# Fitting a minibinder to an anti-sigma factor antagonist

Let's begin with an arginine on one of the target's helices, a residue that offers a binder both a positive tip to pair with and a long hydrocarbon stem to lean against. Our target is an anti-sigma factor antagonist from Geodermatophilaceae, possibly a single domain of it, and our binder has 74 residues. Every structure and binding effect here is computed, and none is measured.

Here is the target: MTASSLDCVQAEPVFTGVVPTPSALVTLAVAGSASHPQLTVTGEVDCSSAPEVRAVLDQLVDAAPTEVVVDLTCVTFLDSAGLSSLAAAHRRALAAGGRLRVLAATRAVIRPLQITGLWDLLDGQQVDTLAC

And here is the starting binder: MSYEEVLEKVEEILEKGKYLASEDEVDIDGIIFNVYLIEYDGRNYLIFIEEDYAWYLDLDELDFEPEQYVKLLQ

Predicted structure:
Amino acid sequence: MTASSLDCVQAEPVFTGVVPTPSALVTLAVAGSASHPQLTVTGEVDCSSAPEVRAVLDQLVDAAPTEVVVDLTCVTFLDSAGLSSLAAAHRRALAAGGRLRVLAATRAVIRPLQITGLWDLLDGQQVDTLAC
Amino acid sequence: MSYEEVLEKVEEILEKGKYLASEDEVDIDGIIFNVYLIEYDGRNYLIFIEEDYAWYLDLDELDFEPEQYVKLLQ
């Protein structure tokens, strides 16, 4: 039911000082420095989880980093909602003087990025699949 | 969504949708796709098919204009 043809309707929790992962679809981890943070995304990015990814990216971008690395190597599904979140965050990063860059490993992520032009725009780098 | 579920969605859209446009042998980063624009269940989908791979995008969910298929959307 979750990723079938039935629905992609968003339901967002209220943020109360903890970074929420309202579905079991994604796990988000932040590392790196303030100027070069890395967001690692694990799982599926669709209309239900993309807002969580976007919220963290916006927080990182708000600190005006030089470059945010978005590590998608453990992402197994990326749809239009996820692509839109990445594009929007990149535009905000550029406006703040920085940029986003992406790492990916699977065809399920790389192909949507390629067909939409985001692979080149975000300086995509294909890396070997790691244990996720 | 598993890749098998993606293929089921692609087949559903191709079988039941209203074909609006297509373009054969689109070269994106050295990868050759056949691309289809299809209206299904009130939404616009882009289907792209490589030799051994197929995927879909919900264009009504994208908030930017993908550069590679602007021609199909016109």
């Amino acid at each position: 039911m979750t990723a079938s043809s039935l629905d992609c309707v968003q339901a967002e929790p209220v943020f109360t000082g903890v970074v929420p992962t309202p579905s079991a679809l994604v796990t988000l981890a932040v590392a790196g420095s303030a100027s070069h943070p890395q967001l690692t995304v694990t799982g599926e990015v669709d209309c239900s989880s993309a807002p969580e990814v976007r919220a963290v990216l916006d927080q990182l971008v708000d600190a005006a980093p030089t470059e945010v690395v978005v590590d998608l190597t453990c992402v197994t599904f990326l749809d239009s909602a996820g692509l839109s979140s990445l594009a929007a965050a990149h535009r905000r990063a550029l406006a703040a003087g920085g940029r986003l860059r992406v790492l990916a490993a699977t065809r399920a992520v790389i192909r949507p990025l390629q067909i939409t032009g985001l692979w080149d725009l975000l300086d995509g780098q294909q890396v070997d699949t790691l244990a996720c | 969504m598993s890749y098998e579920e993606v293929l089921e969605k692609v087949e559903e859209i191709l079988e039941k949708g209203k074909y609006l446009a297509s373009e054969d042998e689109v070269d994106i980063d050295g990868i050759i796709f056949n691309v289809y624009l299809i209206e299904y269940d009130g939404r616009n989908y882009l289907i792209f098919i490589e030799e051994d791979y197929a995927w879909y995008l919900d264009l009504d969910e994208l908030d930017f204009e993908p550069e590679q298929y602007v021609k199909l959307l016109q």

That arginine is the target's Arg111. The binder's sheet covers it and the nearby Arg107 and Ile115, while a binder loop lies along the target helix bearing Ser80, Leu83 and Ser84. All mutations are in the binder, and each round is compared with the best design so far.

## Round 1: arginine in place of Glu50

There is reason to expect that this mutation makes binding much weaker. From its strand, Glu50 forms salt bridges with the target's Arg107 and Arg111, whereas the new arginine finds no lasting partner. We have probably traded attraction for repulsion, and we keep the starting design.

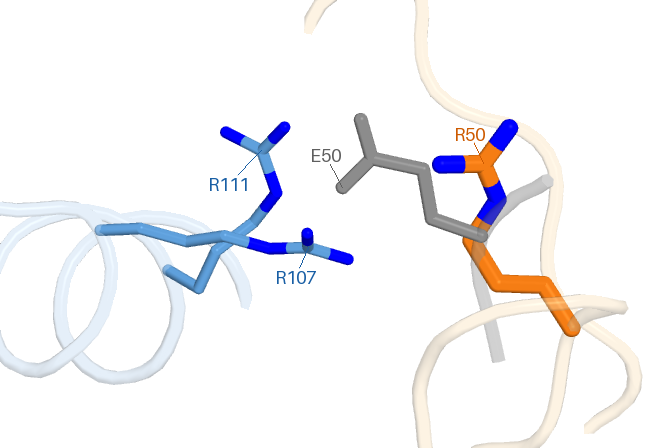
Arginine in place of Glu50 near Arg107 and Arg111, with the old side chain gray, the new one orange and target residues blue. Throughout, dashed lines are the polar contacts of just the one model drawn; the discussion ignores those that don't recur across predictions.

## Round 2: asparagine in place of Glu12, glutamine in place of Asp29, leucine in place of Ile31

The predicted verdict is an impaired binder. Gln29 replaces an awkward like-charge encounter with the target's Asp120 by a hydrogen bond, Leu31 still rests against Arg111, and position 12 stays off the interface. Elsewhere, the binder's Ile28 loses the target's Gln114, and its Trp55 loses Ala108. An attractive new bond does not ensure a better design, and we drop the set.

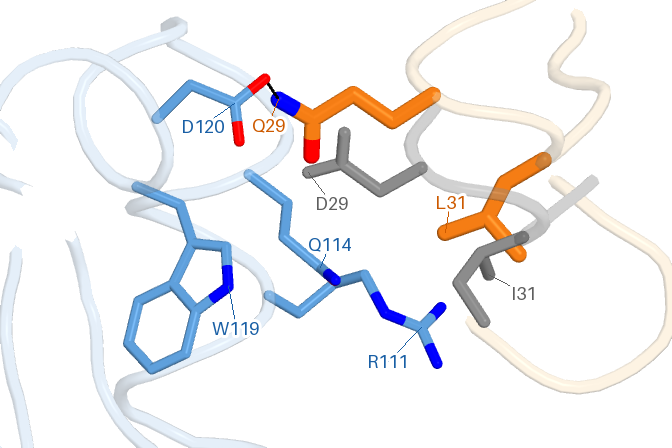
Glutamine in place of Asp29 and leucine in place of Ile31, with target Arg111, Gln114 and Asp120.

## Round 3: tryptophan in place of Met1, glutamine in place of Pro66, tyrosine in place of Glu67

With these mutations, the complex is expected to form less readily. Trp1 preserves methionine's contacts with the target's Glu44 and Phe77. However, Gln66 only grazes the target's Thr116, where proline sat snugly, and Tyr67 makes no lasting contact. Losing the rigid proline may loosen this loop, though we cannot separate the mutations. None is kept.

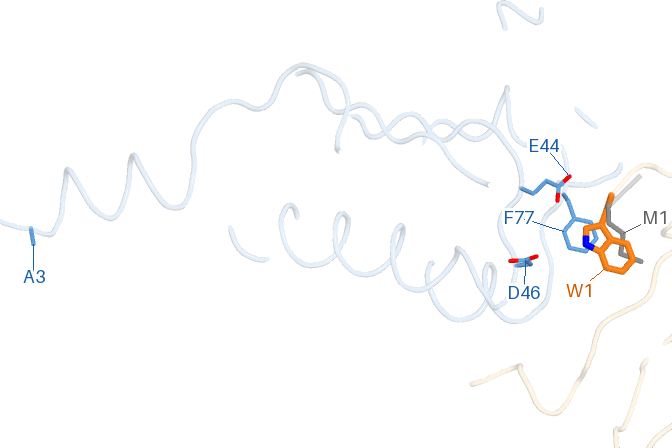
Tryptophan in place of Met1, with target Glu44, Asp46 and Phe77.

## Round 4: tryptophan in place of Asp52, glutamine in place of Leu62, asparagine in place of Pro66

The predicted consequence for complex formation is a large loss. No reliable placement of the binder emerges, so we can only consider what is removed: Asp52's salt bridge to the target's Arg107, Leu62's fit against Ser80 and Leu83, and Pro66's against Thr116. Any of these could matter, and we keep them all.

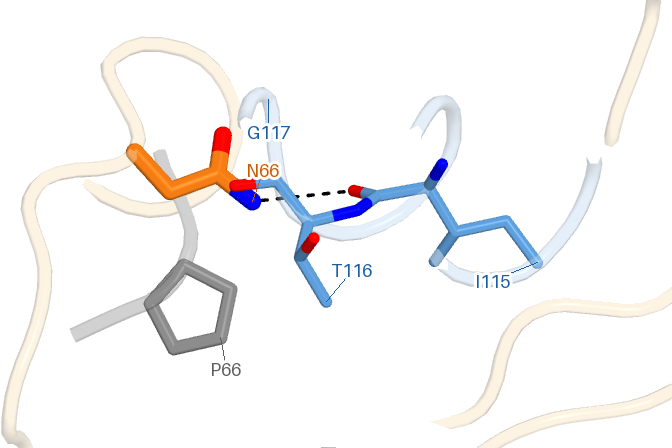
Asparagine in place of Pro66, with target Ile115, Thr116 and Gly117.

## Round 5: methionine in place of Leu57, valine in place of Glu61, threonine in place of Phe64

We have reason to expect far weaker binding, and the docking is uncertain. Originally, Leu57 touches the target's Leu83, Glu61 lies against Ser80 and Ala81, and Phe64 fills a largely hydrophobic patch formed by Leu83, Ser84, Ala87, Thr116 and Leu118. Threonine seems too small and polar for that patch, although it is not tested alone. We discard the set.

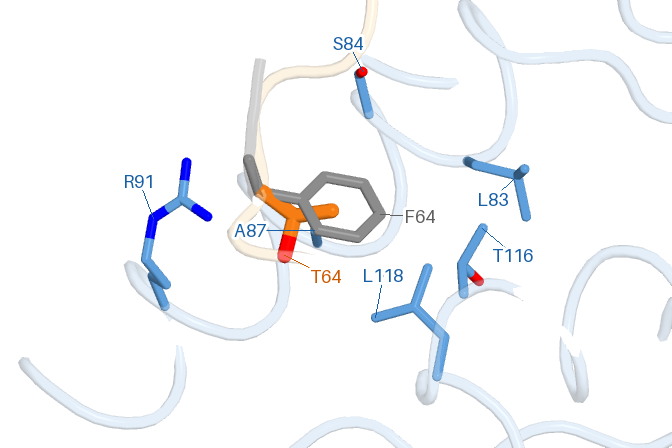
Threonine in place of Phe64, with target Leu83, Ala87, Thr116 and Leu118.

## Round 6: threonine in place of Glu5, methionine in place of Phe48, arginine in place of Glu50, tryptophan in place of Glu61

Our computed verdict is a badly impaired binder, with no trustworthy arrangement of the complex. Glu5 has no steady contact to lose, but Phe48's ring covers the target's Arg111 and Ile115, and Glu61 sits by Ser80. The charge reversal from round 1 might suffice to explain the result. The starting design stays.

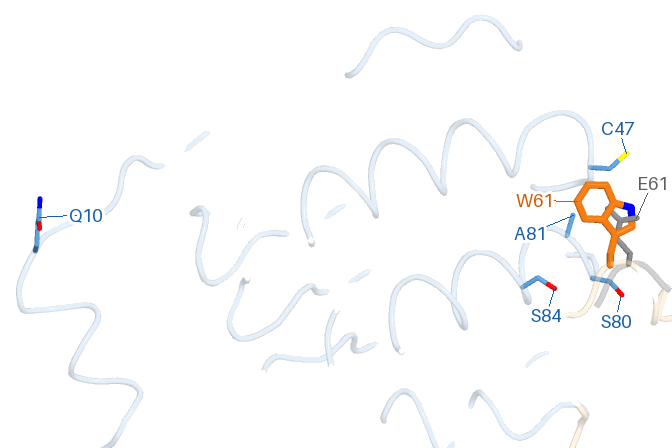
Tryptophan in place of Glu61, with target Ser80, Ala81 and Ser84.

## Round 7: proline in place of Met1, arginine in place of Glu15, glutamate in place of Asp41, leucine in place of Glu61

This time the complex is predicted to form more readily. Pro1 keeps the target's Phe77 but loses the backbone hydrogen bond to Glu44. Leu61 keeps its backbone bond to Ser84 while leaving Ser80 and Ala81. Positions 15 and 41 remain off the interface, and the binder's Gln68 now reaches the target's Ile115. These contacts do not clearly explain the gain, but all four mutations enter the best design so far.

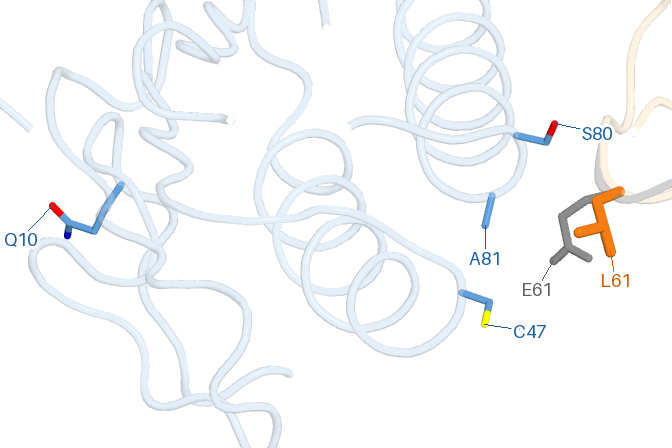
Leucine in place of Glu61, with target Cys47, Ser80 and Ala81.

## Round 8: lysine in place of Tyr53

For complex formation, the prediction is a heavy loss. Tyrosine lays its ring against the target's Arg107. Lysine touches that residue too, but brings a like charge, and the binder's Leu57 and Leu62 both lose the target's Leu83. Repulsion and the missing ring plausibly share the blame, so tyrosine stays.

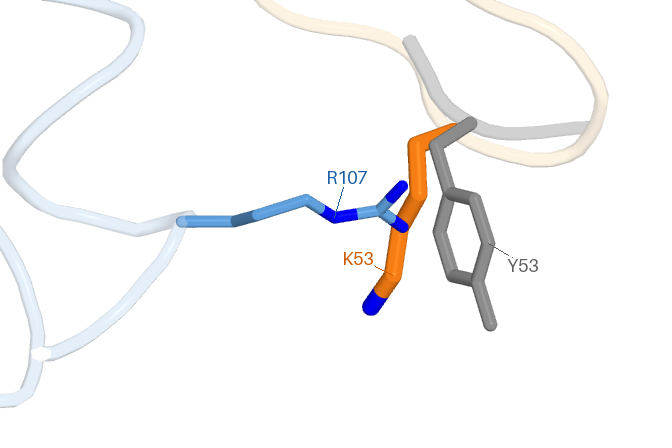
Lysine in place of Tyr53, beside target Arg107.

## Round 9: valine in place of Ile31

Here there is reason to expect stronger binding. Both side chains rest against the target's Arg111. The binder's Leu57 gains contact with Asp79, while its Asp63 loses a salt bridge to Arg91 and its Gln68 leaves Ile115. Perhaps the smaller valine, well suited to a strand, lets the sheet settle better, but the contacts cannot tell us. We carry it forward.

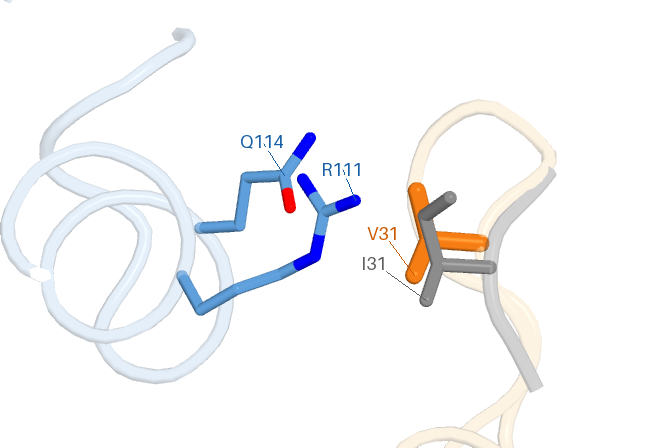
Valine in place of Ile31, with target Arg111 and Gln114.

## Round 10: methionine in place of Ile28, histidine in place of Phe33, threonine in place of Glu50, methionine in place of Leu62

The verdict, as predicted, is a severely impaired binder, and its position is unresolved. Ile28 and Phe33 normally cover the target's Ile115, Glu50 pairs with the arginines, and Leu62 meets Leu83. With hydrophobic fit and charge pairing disturbed together, we cannot single out a cause. We keep none of these.

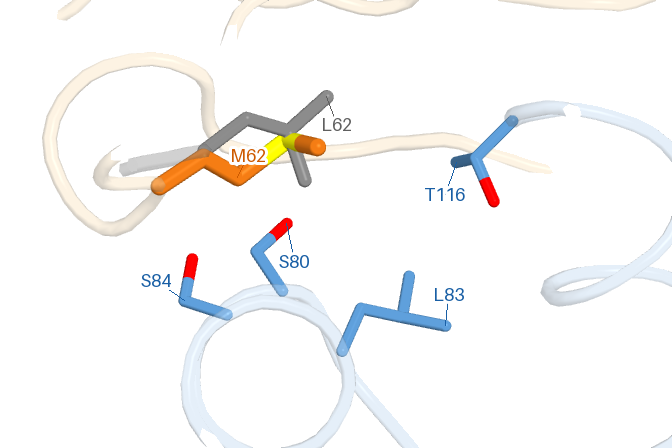
Methionine in place of Leu62, with target Ser80, Leu83 and Ser84.

## Round 11: phenylalanine in place of Leu62

After this mutation, the complex should form far less readily, according to the prediction. Leucine nestles against the target's Ser80 and Leu83, while the phenylalanine variant cannot be placed reliably. Both residues are hydrophobic, so size or shape is the likely difficulty. Leucine remains.

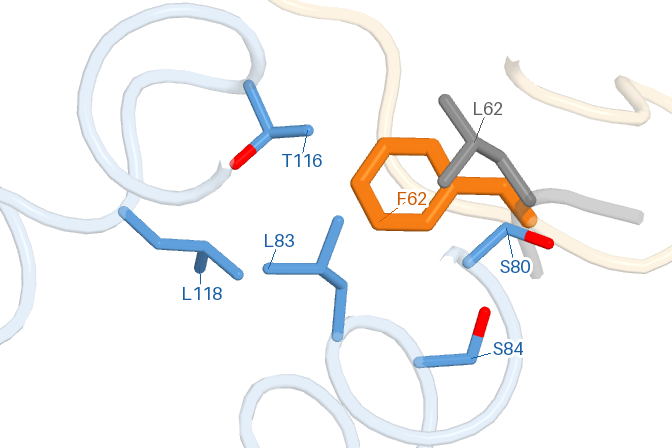
Phenylalanine in place of Leu62, with target Ser80, Leu83 and Thr116.

## Round 12: tyrosine in place of Phe64

The computed consequence for complex formation is essentially no difference. Tyrosine retains the target's Ala87, Thr116 and Leu118 and adds a hydrogen bond to Thr116's backbone, but gives up Leu83 and Ser84. The exchange appears to balance, and we stay with phenylalanine.

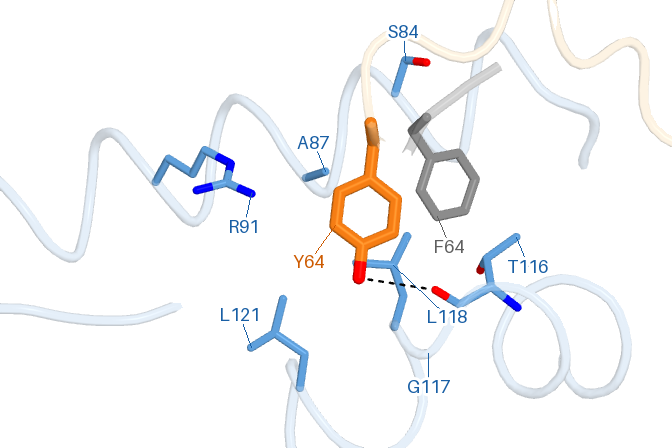
Tyrosine in place of Phe64, with target Ala87, Thr116 and Leu118.

## Round 13: phenylalanine in place of Tyr53, lysine in place of Glu67, valine in place of Gln68

We can expect these mutations to strengthen binding. Phe53 gives up tyrosine's hydrogen bond to the target's Ala108 backbone, yet lies against Arg107, Ala108 and Arg111. In the binder's second helix, Lys67 keeps its backbone bond to Thr116 and adds a salt bridge to Asp120. Val68 touches Ile115 and bonds to its backbone, where glutamine had no steady contact. Each could contribute, and together they give our new best design so far.

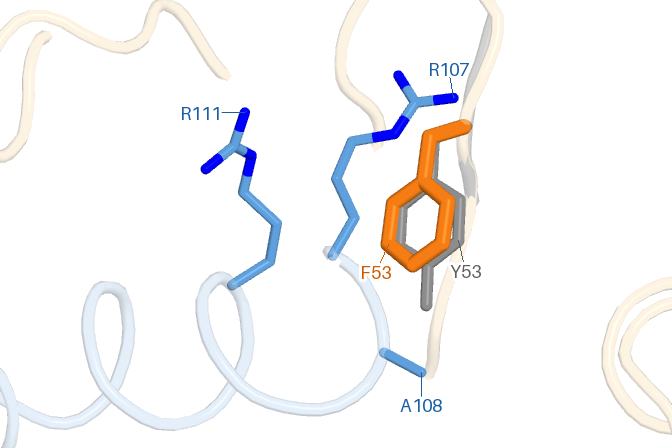
Phenylalanine in place of Tyr53, with target Arg107, Ala108 and Arg111.

## Round 14: asparagine in place of Asp29, asparagine in place of Trp55, alanine in place of Lys67, phenylalanine in place of Val68

The predicted verdict is a greatly impaired binder, without a dependable docking. Asn29 removes a like charge near the target's Asp120, but Ala67 cannot form the salt bridge there. We also lose Trp55's broad ring across the target's Phe77, Ala108 and Pro112, and put a bulky residue beside Ile115. The tryptophan is a plausible suspect, though not isolated. We drop the set.

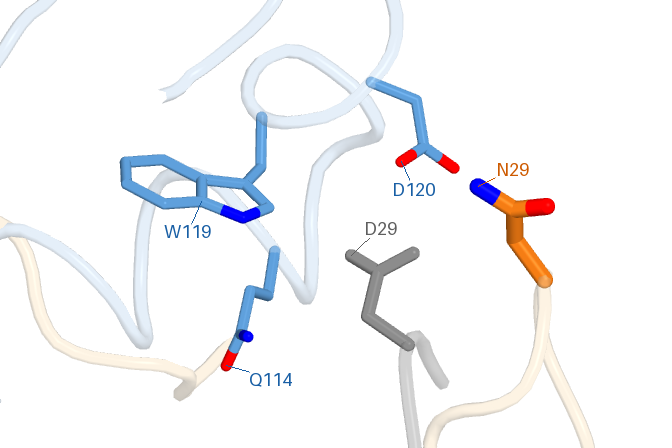
Asparagine in place of Asp29, with the variant laid onto the earlier design's pose near target Gln114 and Asp120.

## Round 15: methionine in place of Pro1, leucine in place of Ile47, tyrosine in place of Phe48, phenylalanine in place of Leu62

This complex is expected to form much less readily. Met1 exchanges the target's Phe77 for a backbone bond to Asp46, and Leu47 stays off the interface. Tyr48 bonds to Ile115's backbone but loses Arg111 and Pro112. Phe62 leaves Ser80 and reaches Thr116 and Leu118, while the binder's Glu50 loses Arg107. As round 11 suggests, the larger residue at 62 may disturb the fit. Nothing carries forward.

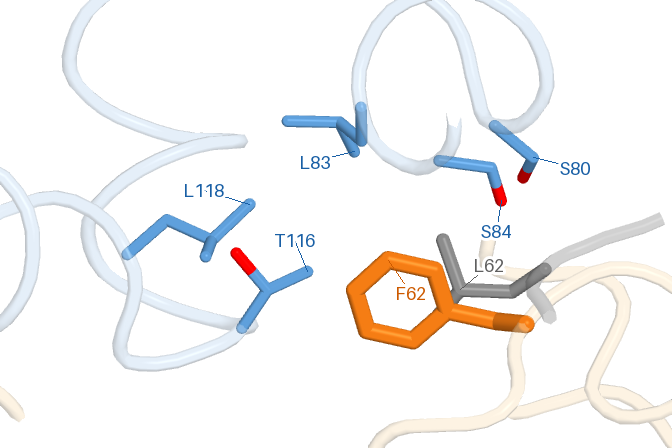
Phenylalanine in place of Leu62, with target Leu83, Thr116 and Leu118.

## Round 16: threonine in place of Val6, isoleucine in place of Asp29, glutamate in place of Asp58, arginine in place of Phe64

The modelled consequence is a large loss in complex formation. Positions 6, 29 and 58 keep their respective target partners, Phe77, Gln114 and Ser80. Arg64, however, merely brushes the edge of the patch that phenylalanine filled, and the binder shifts. A charge probably suits that greasy surface poorly. We set these mutations aside.

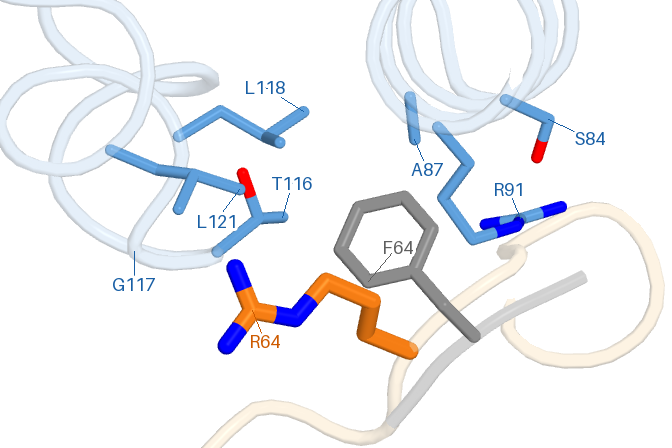
Arginine in place of Phe64, with target Ala87, Thr116 and Leu118.

## Round 17: lysine in place of Phe33, glutamate in place of Asp52, isoleucine in place of Leu61

There are grounds to expect much weaker binding. Lys33 still touches the target's Ile115, but puts a positive charge by Arg111, where a ring used to lie. Glu52 hardly reaches Arg107, losing aspartate's salt bridge. Ile61 gains Cys47, Ser80 and Ala81, apparently without compensating. The best design so far stands.

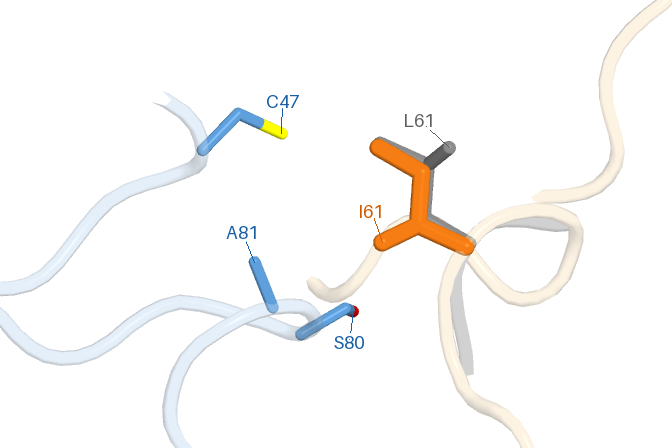
Isoleucine in place of Leu61, with target Cys47, Ser80 and Ala81.

## Round 18: aspartate in place of Glu50, valine in place of Leu57, glutamate in place of Asp63

The predicted verdict is a roughly equivalent binder. Asp50 keeps the salt bridge to the target's Arg111 but loses Arg107, Val57 only skims the Leu83 that leucine covered, and Glu63 keeps the backbone bond to Ser84 without the side-chain one. A new salt bridge between binder Lys9 and target Asp7 may offset these losses. We leave the design unchanged.

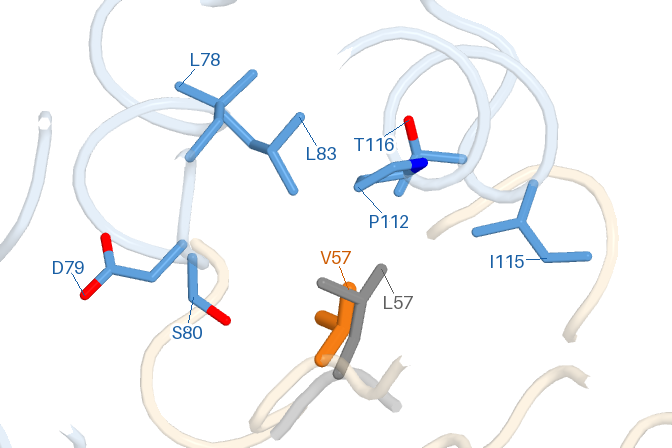
Valine in place of Leu57, with target Asp79, Ser80 and Leu83.

## What this target wants

The overall best is the design from round 13, which includes the mutations from rounds 7 and 9. It is predicted to bind far better than the start, with a confidently modelled interface.

Its sequence is: PSYEEVLEKVEEILRKGKYLASEDEVDIDGVIFNVYLIEYEGRNYLIFIEEDFAWYLDLDLLDFEPKVYVKLLQ

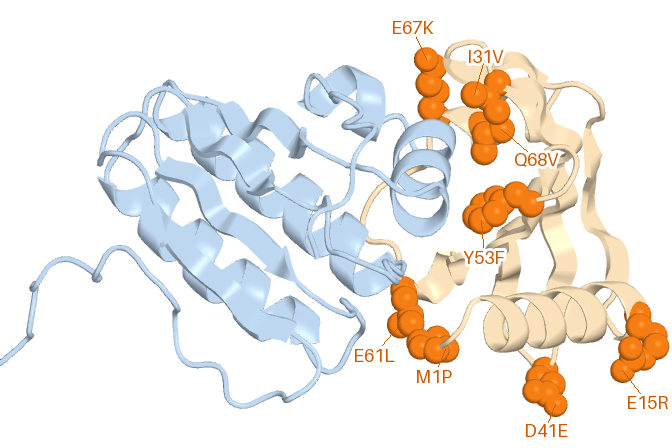
The whole final complex, with the target pale blue, the binder pale orange and side chains that differ from the start as orange spheres.

Around the target's Arg107 and Arg111, the predictions favor acids at binder positions 50 and 52, aromatic rings at 33, 48 and 53, and a compact valine at 31. Along the target's hydrophobic surface, they favor keeping Trp55 across Phe77 and Pro112, Leu62 against Leu83, and phenylalanine or tyrosine at 64 by Leu118. The binder's loop holds the target's Ser80 and Ser84 largely through backbone hydrogen bonds. At the edge, Pro66 meets Thr116, Lys67 pairs with Asp120 and Val68 covers Ile115, although these positions are only tested in combination.

The predictions argue against positive charges facing the arginines, a bulky ring at 62, and small polar or charged residues at 64.